# A nanobody interface on ribonuclease VapC

A phenylalanine in a loop of ribonuclease VapC, from Spartobacteria, marks this binding site. The starting nanobody gathers side chains from CDR1 and CDR2 around its ring and reaches onto the neighboring helices. All structures and binding outcomes here are computer predictions, not measurements.

Target sequence: MAILVDTGALELLRRRSKRIETLAVRYFPPVICSHVAAEFLYGQALAKVSATAAMTAREFLESFEILQPGIQTSSIYARLRVELKERGVTLPDPDYWIAAHAIEERLPLATTDRHFEMISELDLHLLKP

Starting nanobody: QVQLVESGGGLVQAGGSLRLSCGASGTKSKFIEMGWYRQASGKQRELVASITFFMVAEYADSVKGRFTISRDNAKNTVYLQMNSLKPEDTAVYYCKAESKLGGDTPDYWGQGTQVTVSS

The two are predicted to dock like this:
Amino acid sequence: MAILVDTGALELLRRRSKRIETLAVRYFPPVICSHVAAEFLYGQALAKVSATAAMTAREFLESFEILQPGIQTSSIYARLRVELKERGVTLPDPDYWIAAHAIEERLPLATTDRHFEMISELDLHLLKP
Amino acid sequence: QVQLVESGGGLVQAGGSLRLSCGASGTKSKFIEMGWYRQASGKQRELVASITFFMVAEYADSVKGRFTISRDNAKNTVYLQMNSLKPEDTAVYYCKAESKLGGDTPDYWGQGTQVTVSS
């Protein structure tokens, strides 16, 4: 139906990569979550891009539905984090939120990050950079 | 309810320019493809230009080099810049939006806007 994209996959969309575009046509539309939007904007701010580039970046993000976390998202986050901790695995914090959104909405996840392979319940579409 | 509203049509002399706009309202959903069709009096509706969410555009041979399609995904809006207009371009121009390529979902059409190109 739709496909959740992480920051890496979002950058591939921005650069018009064929692999992610093909996937996003099949699972149209591509969607993001707040944590992906924040990571993307953080990268823009860190690079000290021009005012025009910053506006273009914000307009790009506004092309997508942005999923917001709630109590159900938070519950899934907590479960995932405990389960992985019991296996000796710690992921970057945004990855738990991204996975929680995909599980909550029953969405496939497009990513360049192999860390998500640790979460077997995801419908994972791993992309090469 | 999804509504497509065209604007920017009118009367223009040959060689002139017009810019058509079509905004989608009544949905937060995005469209895989948006485009423009036209129907001249007594003729069948024909594709003028289409553009995907990923900015891949197609044009009818009769308008290549004169017309430019673009879209603003954030505003759910599609545009048609029409330059070097000819009397043959006179038609009602319809906006179309597709939720999914080749799927079972319905296409959406606007009410149309008249473009008249005088000699």

Numbering runs sequentially along each chain, without an antibody scheme. The loop phenylalanine is target F28, and binder K30, I32, F53 and F54 touch it at the start. Binder F54 also lies among target L13, E21, A24 and V25, while framework residues N73 and A74 rest against target S63 and E62, respectively.

Every mutation is in the binder. Each variant is made from, and compared with, the parent sequence, meaning the best design so far.

## CDR2 beside target R16

Against the parent sequence, V56T likely wins on predicted binding. The CDR2 valine only grazes target R16, whereas threonine forms a hydrogen bond with it. Threonine keeps the branched shape but replaces a methyl with a hydroxyl, which plausibly makes it a better neighbor for arginine. V56T is carried forward.

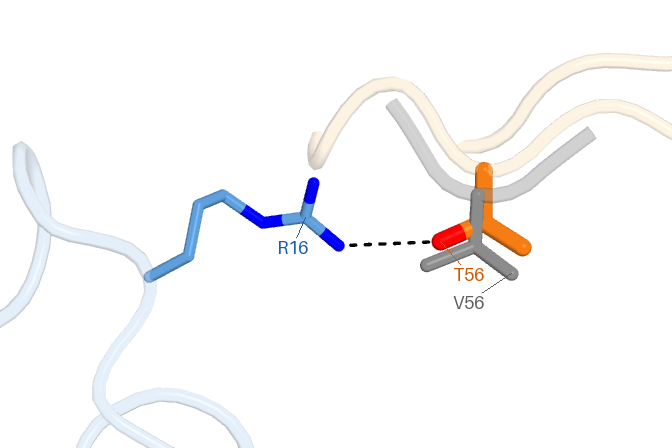
V56T beside target R16, with the old side chain gray, the new one orange and the target blue. In every panel, a dashed line is a polar contact in that particular model; the description keeps to bonds found in a majority of the models.

## The CDR3 loop

The L101I variant is predicted to bind about as tightly as the parent sequence. Neither isomer keeps a lasting contact with the target, so moving the branch point appears to matter little. L101 stays.

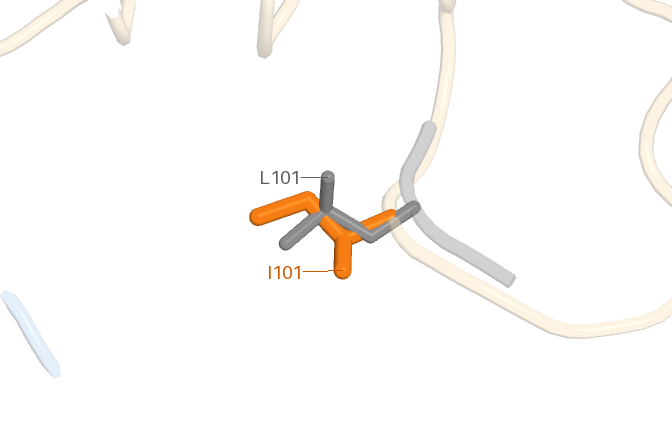
L101I, with no target residue near enough to draw.

The D104E variant shows essentially unchanged predicted binding. Glutamate carries the same negative charge on a longer side chain, but like aspartate it finds no steady partner on the target. D104 is kept.

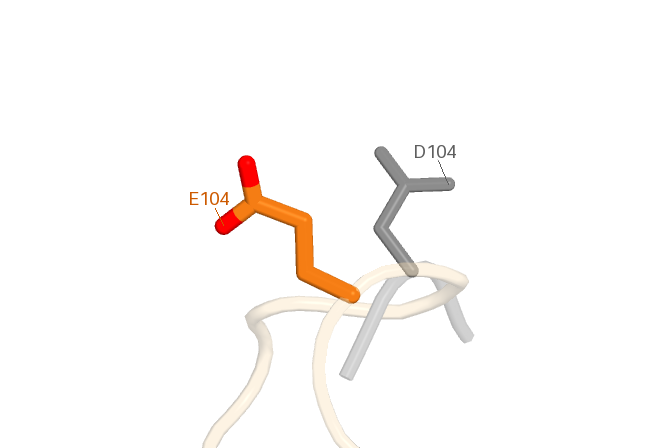
D104E, with no target residue within drawing range.

## Around target F28

F54W is predicted to strongly disfavor complex formation. In the parent sequence, this CDR2 phenylalanine fits among target L13, E21, A24 and V25, and its backbone hydrogen-bonds to target R16. With tryptophan, the nanobody cannot be placed reliably. The larger ring may not fit this mostly nonpolar pocket in the same orientation, and F54 stays.

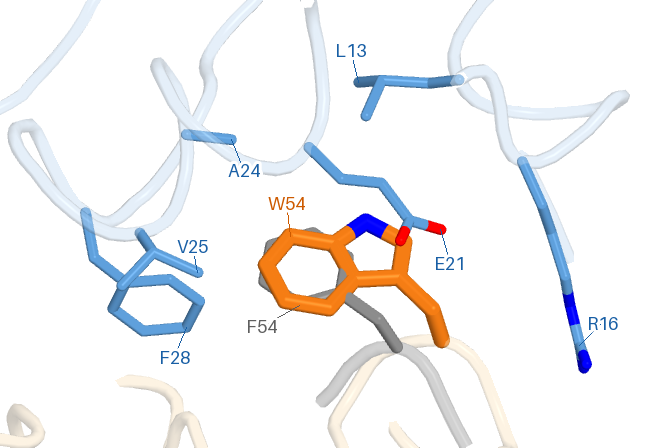
F54W among target L13, R16, E21, A24, V25 and F28.

In a word, the prediction for F53Y is worse. Binder F53 lies against target F28, P30, S63 and F64. Tyrosine still meets F28 and P30 and hydrogen-bonds to the S63 backbone, but it loses F64. The new bond may not repay the lost aromatic contact and the cost of taking a hydroxyl out of water. The mutation is dropped.

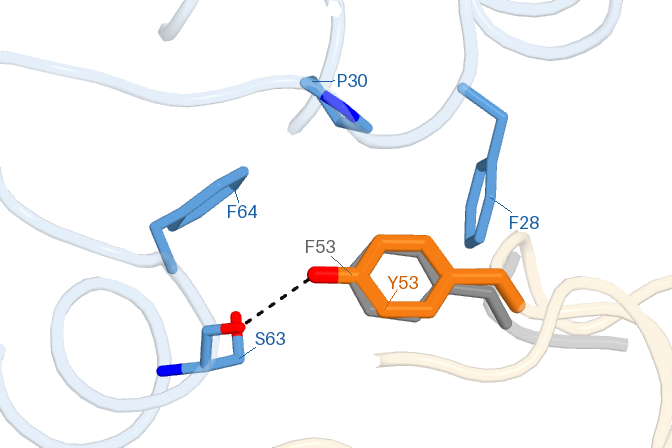
F53Y with target F28, P30, S63 and F64.

Against the parent sequence, I32V+F54V+T56D likely loses heavily on predicted binding, and it is set aside. No dependable bound structure emerges. The valines shorten both binder I32, which covers target V25 and F28, and the pocket residue at 54, while aspartate replaces the threonine bonded to target R16. Lost nonpolar contact is a reasonable explanation, though the mutations cannot be judged separately.

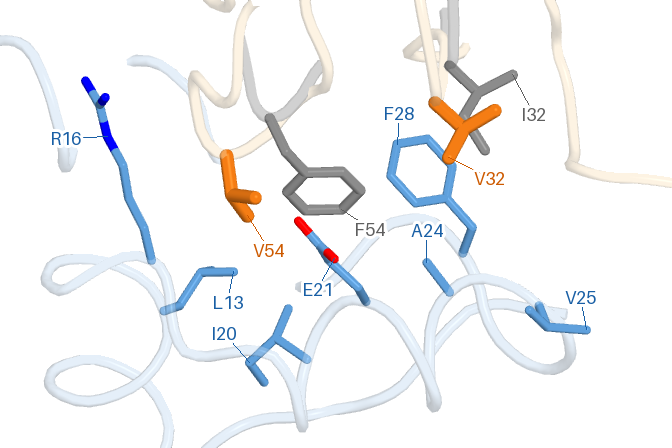
F54V and I32V, with target residues including L13, A24, V25 and F28.

The K30H+I32R+F53M variant is predicted to bind far less tightly than the parent sequence, which stays in place. All the original side chains touch target F28, and the variant has no trustworthy placement. Arginine brings charge to the nonpolar surface of target V25 and F28, methionine removes an aromatic ring, and histidine shortens the reach of position 30. Any of these could contribute.

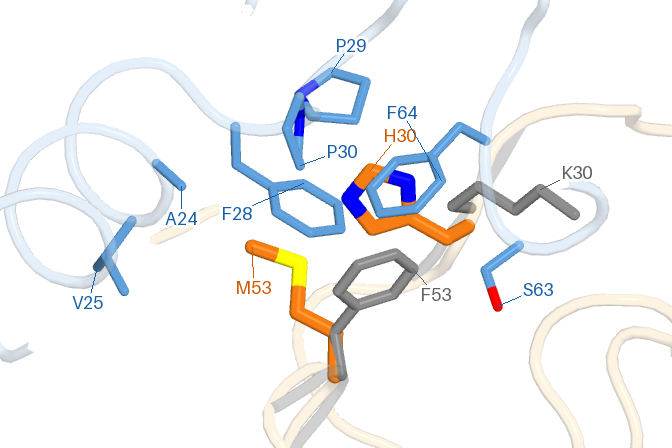
F53M and K30H laid onto the earlier design's pose, near target F28, P29, P30, S63 and F64.

The F53W+G103S+P106R variant shows improved predicted binding. Tryptophan keeps the contacts that phenylalanine makes with target F28, P30, S63 and F64, and its broader ring may cover them more fully. CDR3 positions 103 and 106 have no persistent target contact before or after. Elsewhere, binder K30 gains contact with target P29 and a hydrogen bond to the target S63 backbone, and binder K100 now leans on target F28.

Tryptophan is the most direct candidate for the gain, but replacing a glycine and a proline could also reshape CDR3, so the credit cannot be divided. All three mutations enter the parent sequence.

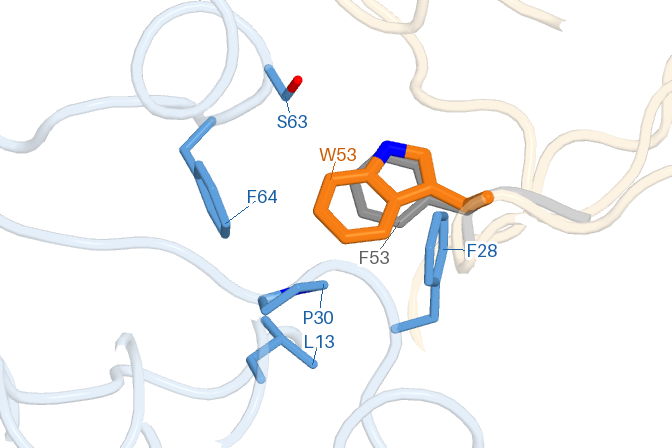
F53W with target L13, F28, P30, S63 and F64.

F54E+T56E+K100I is expected to strongly disfavor complex formation and is not kept. The modelled complex is too uncertain to read new contacts from. One glutamate puts charge where F54 fills a largely nonpolar pocket, the other replaces the threonine bonded to target R16, and isoleucine replaces the lysine against target F28. Any attraction between the acids and R16 seems insufficient to compensate.

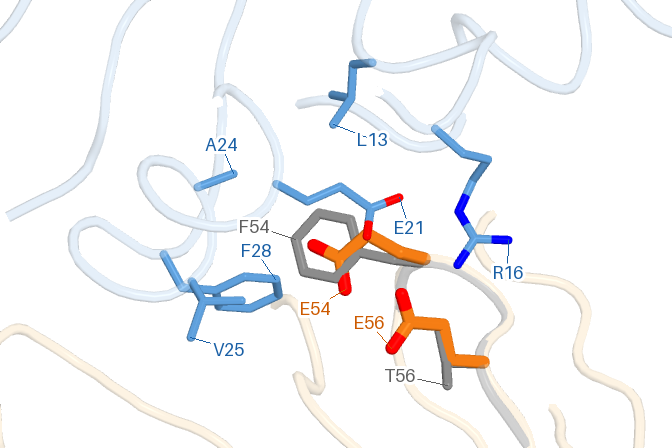
F54E and T56E laid onto the earlier design's pose, near target L13, R16, E21, A24, V25 and F28.

The prediction for F31L+I32D+W53F is, in short, far worse, and the parent sequence stands. No reliable binding arrangement is found. Binder F31 only brushes target F28, and phenylalanine at 53 supports a complex in earlier designs. Suspicion therefore falls on I32D, which would set a carboxylate against target V25 and F28, although it is not tested alone.

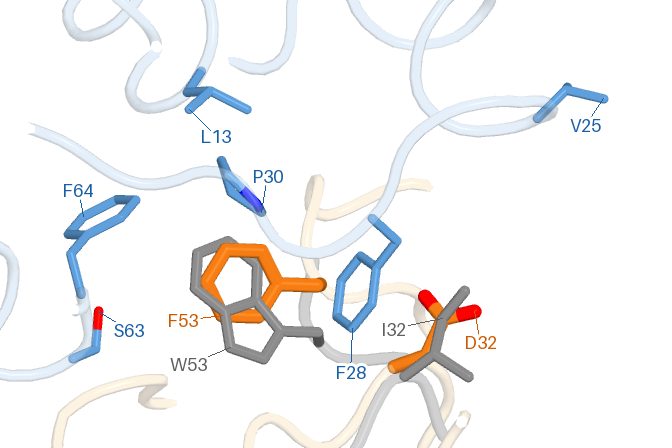
W53F and I32D with target L13, V25, F28, P30, S63 and F64.

## The helical pocket and the CDR3 edge

Against the parent sequence, F54Y likely loses by a wide margin on predicted binding. Phenylalanine here touches target L13, E21, A24, V25 and F28, while the tyrosine variant has no well-defined position on the target. The only addition is a hydroxyl, suggesting that the pocket lacks room or a polar partner at the ring's tip. F54 stays.

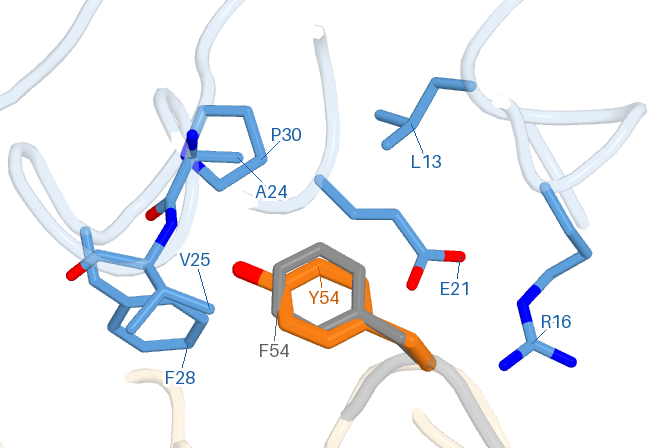
F54Y laid onto the earlier design's pose, amid target residues including L13, A24, V25, F28 and P30.

The F54N variant is predicted to bind much less tightly than the parent sequence and is discarded. The pocket contacts give way to an uncertain placement. Asparagine could in principle keep the backbone hydrogen bond to target R16, but its small polar amide is probably a poor substitute for the ring.

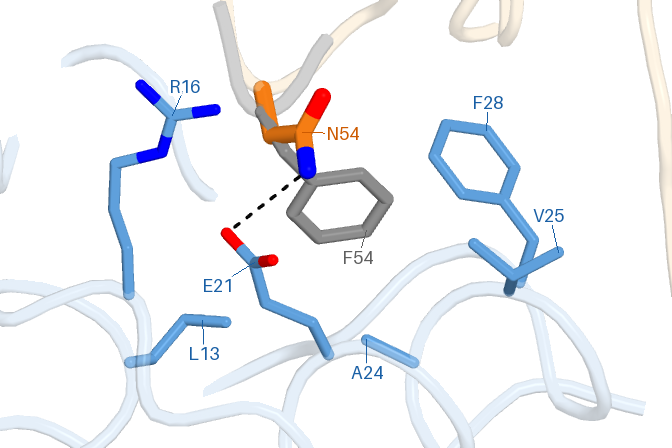
F54N with target L13, R16, E21, A24, V25 and F28.

The L101Y variant shows about the same predicted binding. In the current parent sequence, this CDR3 leucine skims target M1, A2, F28 and P29. Tyrosine settles more firmly against M1, A2 and P29, so the contacts alone do not explain the tie. L101 is retained.

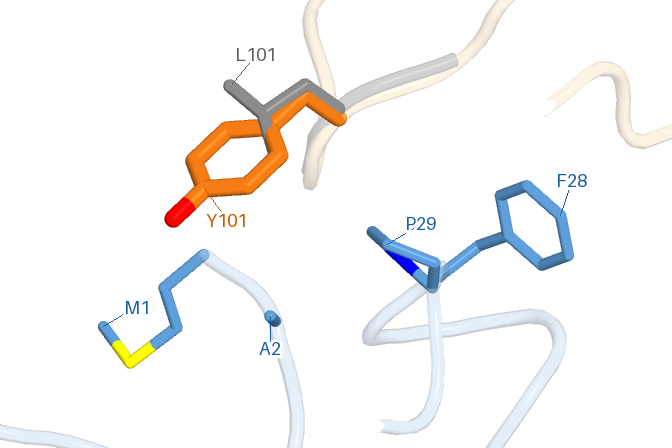
L101Y beside target M1, A2, F28 and P29.

F54L+T56S+G102N is computed to strongly disfavor complex formation, leaving no credible bound arrangement. Leucine is nonpolar but lacks the flat ring that fills the pocket, and serine keeps the hydroxyl at 56 but loses a methyl. Binder G102 shares a backbone-to-backbone hydrogen bond with target F28, which may rely on a conformation that suits glycine. These effects cannot be separated, and none of the mutations is kept.

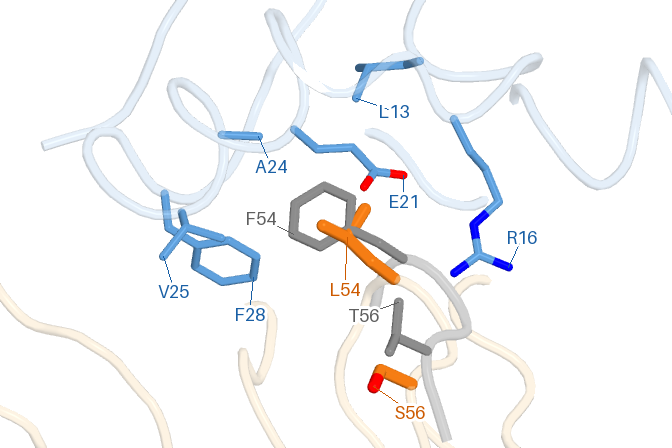
F54L and T56S with target L13, R16, E21, A24, V25 and F28.

Summed up in a word, K100P is predicted to be worse. Both lysine and proline touch target F28, so the contacts do not account for the decline. Proline restricts the backbone and might disturb CDR3 near G102, or the lysine's length or charge may matter. K100 stays.

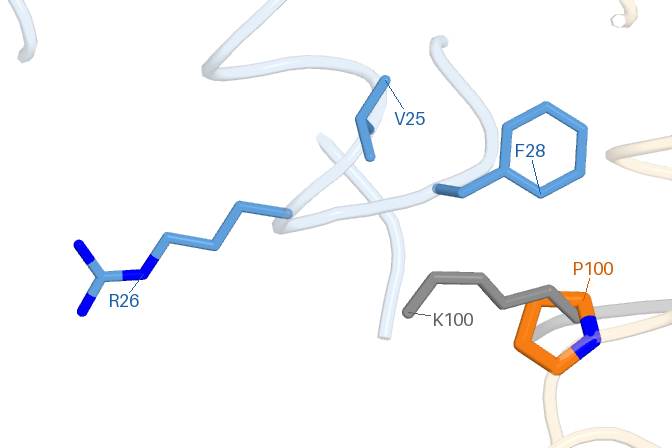
K100P near target V25, R26 and F28.

Against the parent sequence, F54D likely loses badly on predicted binding and is dropped. The nanobody can no longer be positioned with confidence. Aspartate removes the ring and would bring a negative charge into mostly nonpolar surroundings near target E21, both plausible penalties.

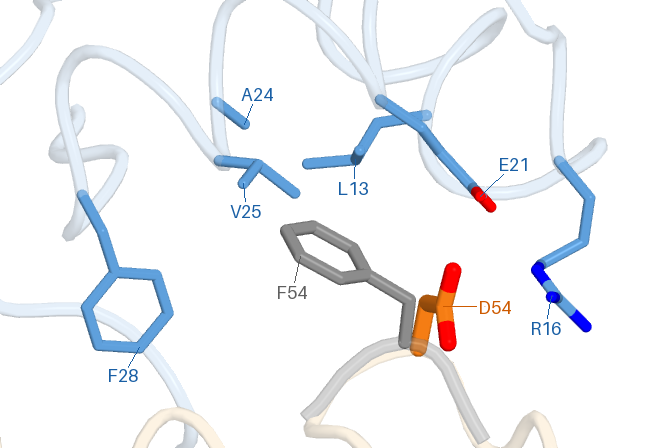
F54D laid onto the earlier design's pose, with target L13, R16, E21, A24, V25 and F28.

The F54W variant, now made in the parent sequence containing W53, is predicted to bind less tightly than that parent. This time a complex is modelled, but the nanobody shifts. Tryptophan keeps target L13, A24 and F28 and reaches P30, F60 and F64, giving up E21, V25 and the backbone hydrogen bond to R16.

Binder E33 gains a salt bridge with target R16, binder M55 meets target E59, and binder T56 meets target R14. In exchange, binder K30 loses target P29 and its bond to the S63 backbone, and binder W53 loses target P30. The larger ring appears to fit only through a rearrangement that costs more than it returns, so F54 stays.

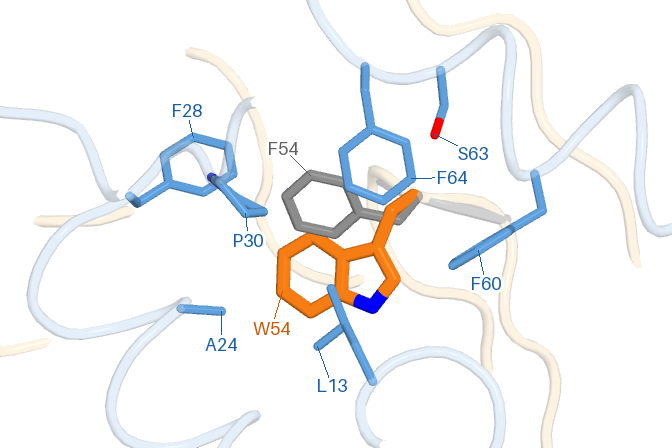
F54W with the old binder laid onto the new pose, near target L13, A24, F28, P30, F60 and F64.

The F31Y+F54I+K100V variant shows sharply reduced predicted binding and is not adopted. Its placement is too doubtful to assign contacts. In the parent sequence, all three positions meet target F28, though F31 does so only lightly. A poor fit of branched isoleucine in the pocket would agree with the other results at 54, but the accompanying mutations may contribute.

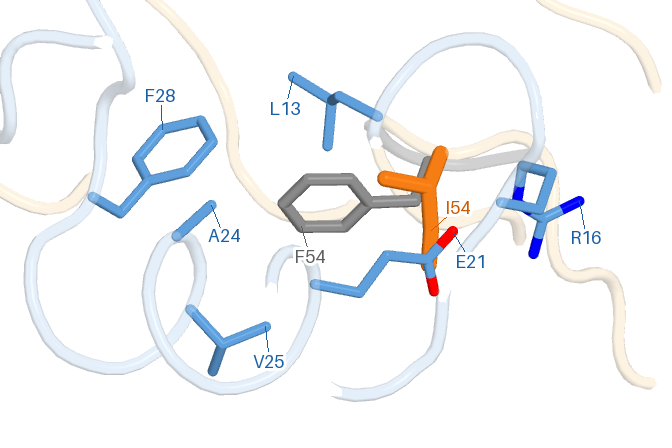
F54I laid onto the earlier design's pose, with target L13, R16, E21, A24, V25 and F28.

## The whole interface

The best design carries F53W+V56T+G103S+P106R. Its predicted binding is far better than that of the starting nanobody, with moderate confidence in the modelled interface.

Final nanobody: QVQLVESGGGLVQAGGSLRLSCGASGTKSKFIEMGWYRQASGKQRELVASITWFMTAEYADSVKGRFTISRDNAKNTVYLQMNSLKPEDTAVYYCKAESKLGSDTRDYWGQGTQVTVSS

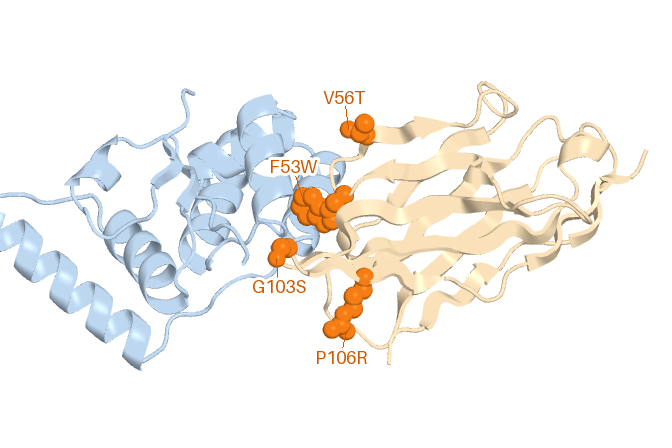
The final complex, with the target pale blue, the binder pale orange and side chains that differ from the start as orange spheres.

The predictions favor a binder that surrounds target F28 with aromatic and other nonpolar surface. The clearest preference is for phenylalanine at binder position 54, in the pocket formed by target L13, E21, A24 and V25. Position 53 suits an aromatic ring that spans target F28, P30 and F64, with tryptophan present in the best combination. At 56, threonine supplies a hydrogen bond to target R16.

Binder I32 appears to suit the nonpolar surface of target V25 and F28, while K30 and G102 hydrogen-bond to the target backbone, though these positions are only changed alongside others. Lysine is preferred over proline at 100. The substitutions tried at 101 and 104 make little difference.

The predictions argue against larger, polar or charged replacements at 54 and against tyrosine at 53. With less certainty, because the evidence comes from combined mutations, they also discourage aliphatic side chains at 54 and charge at 32.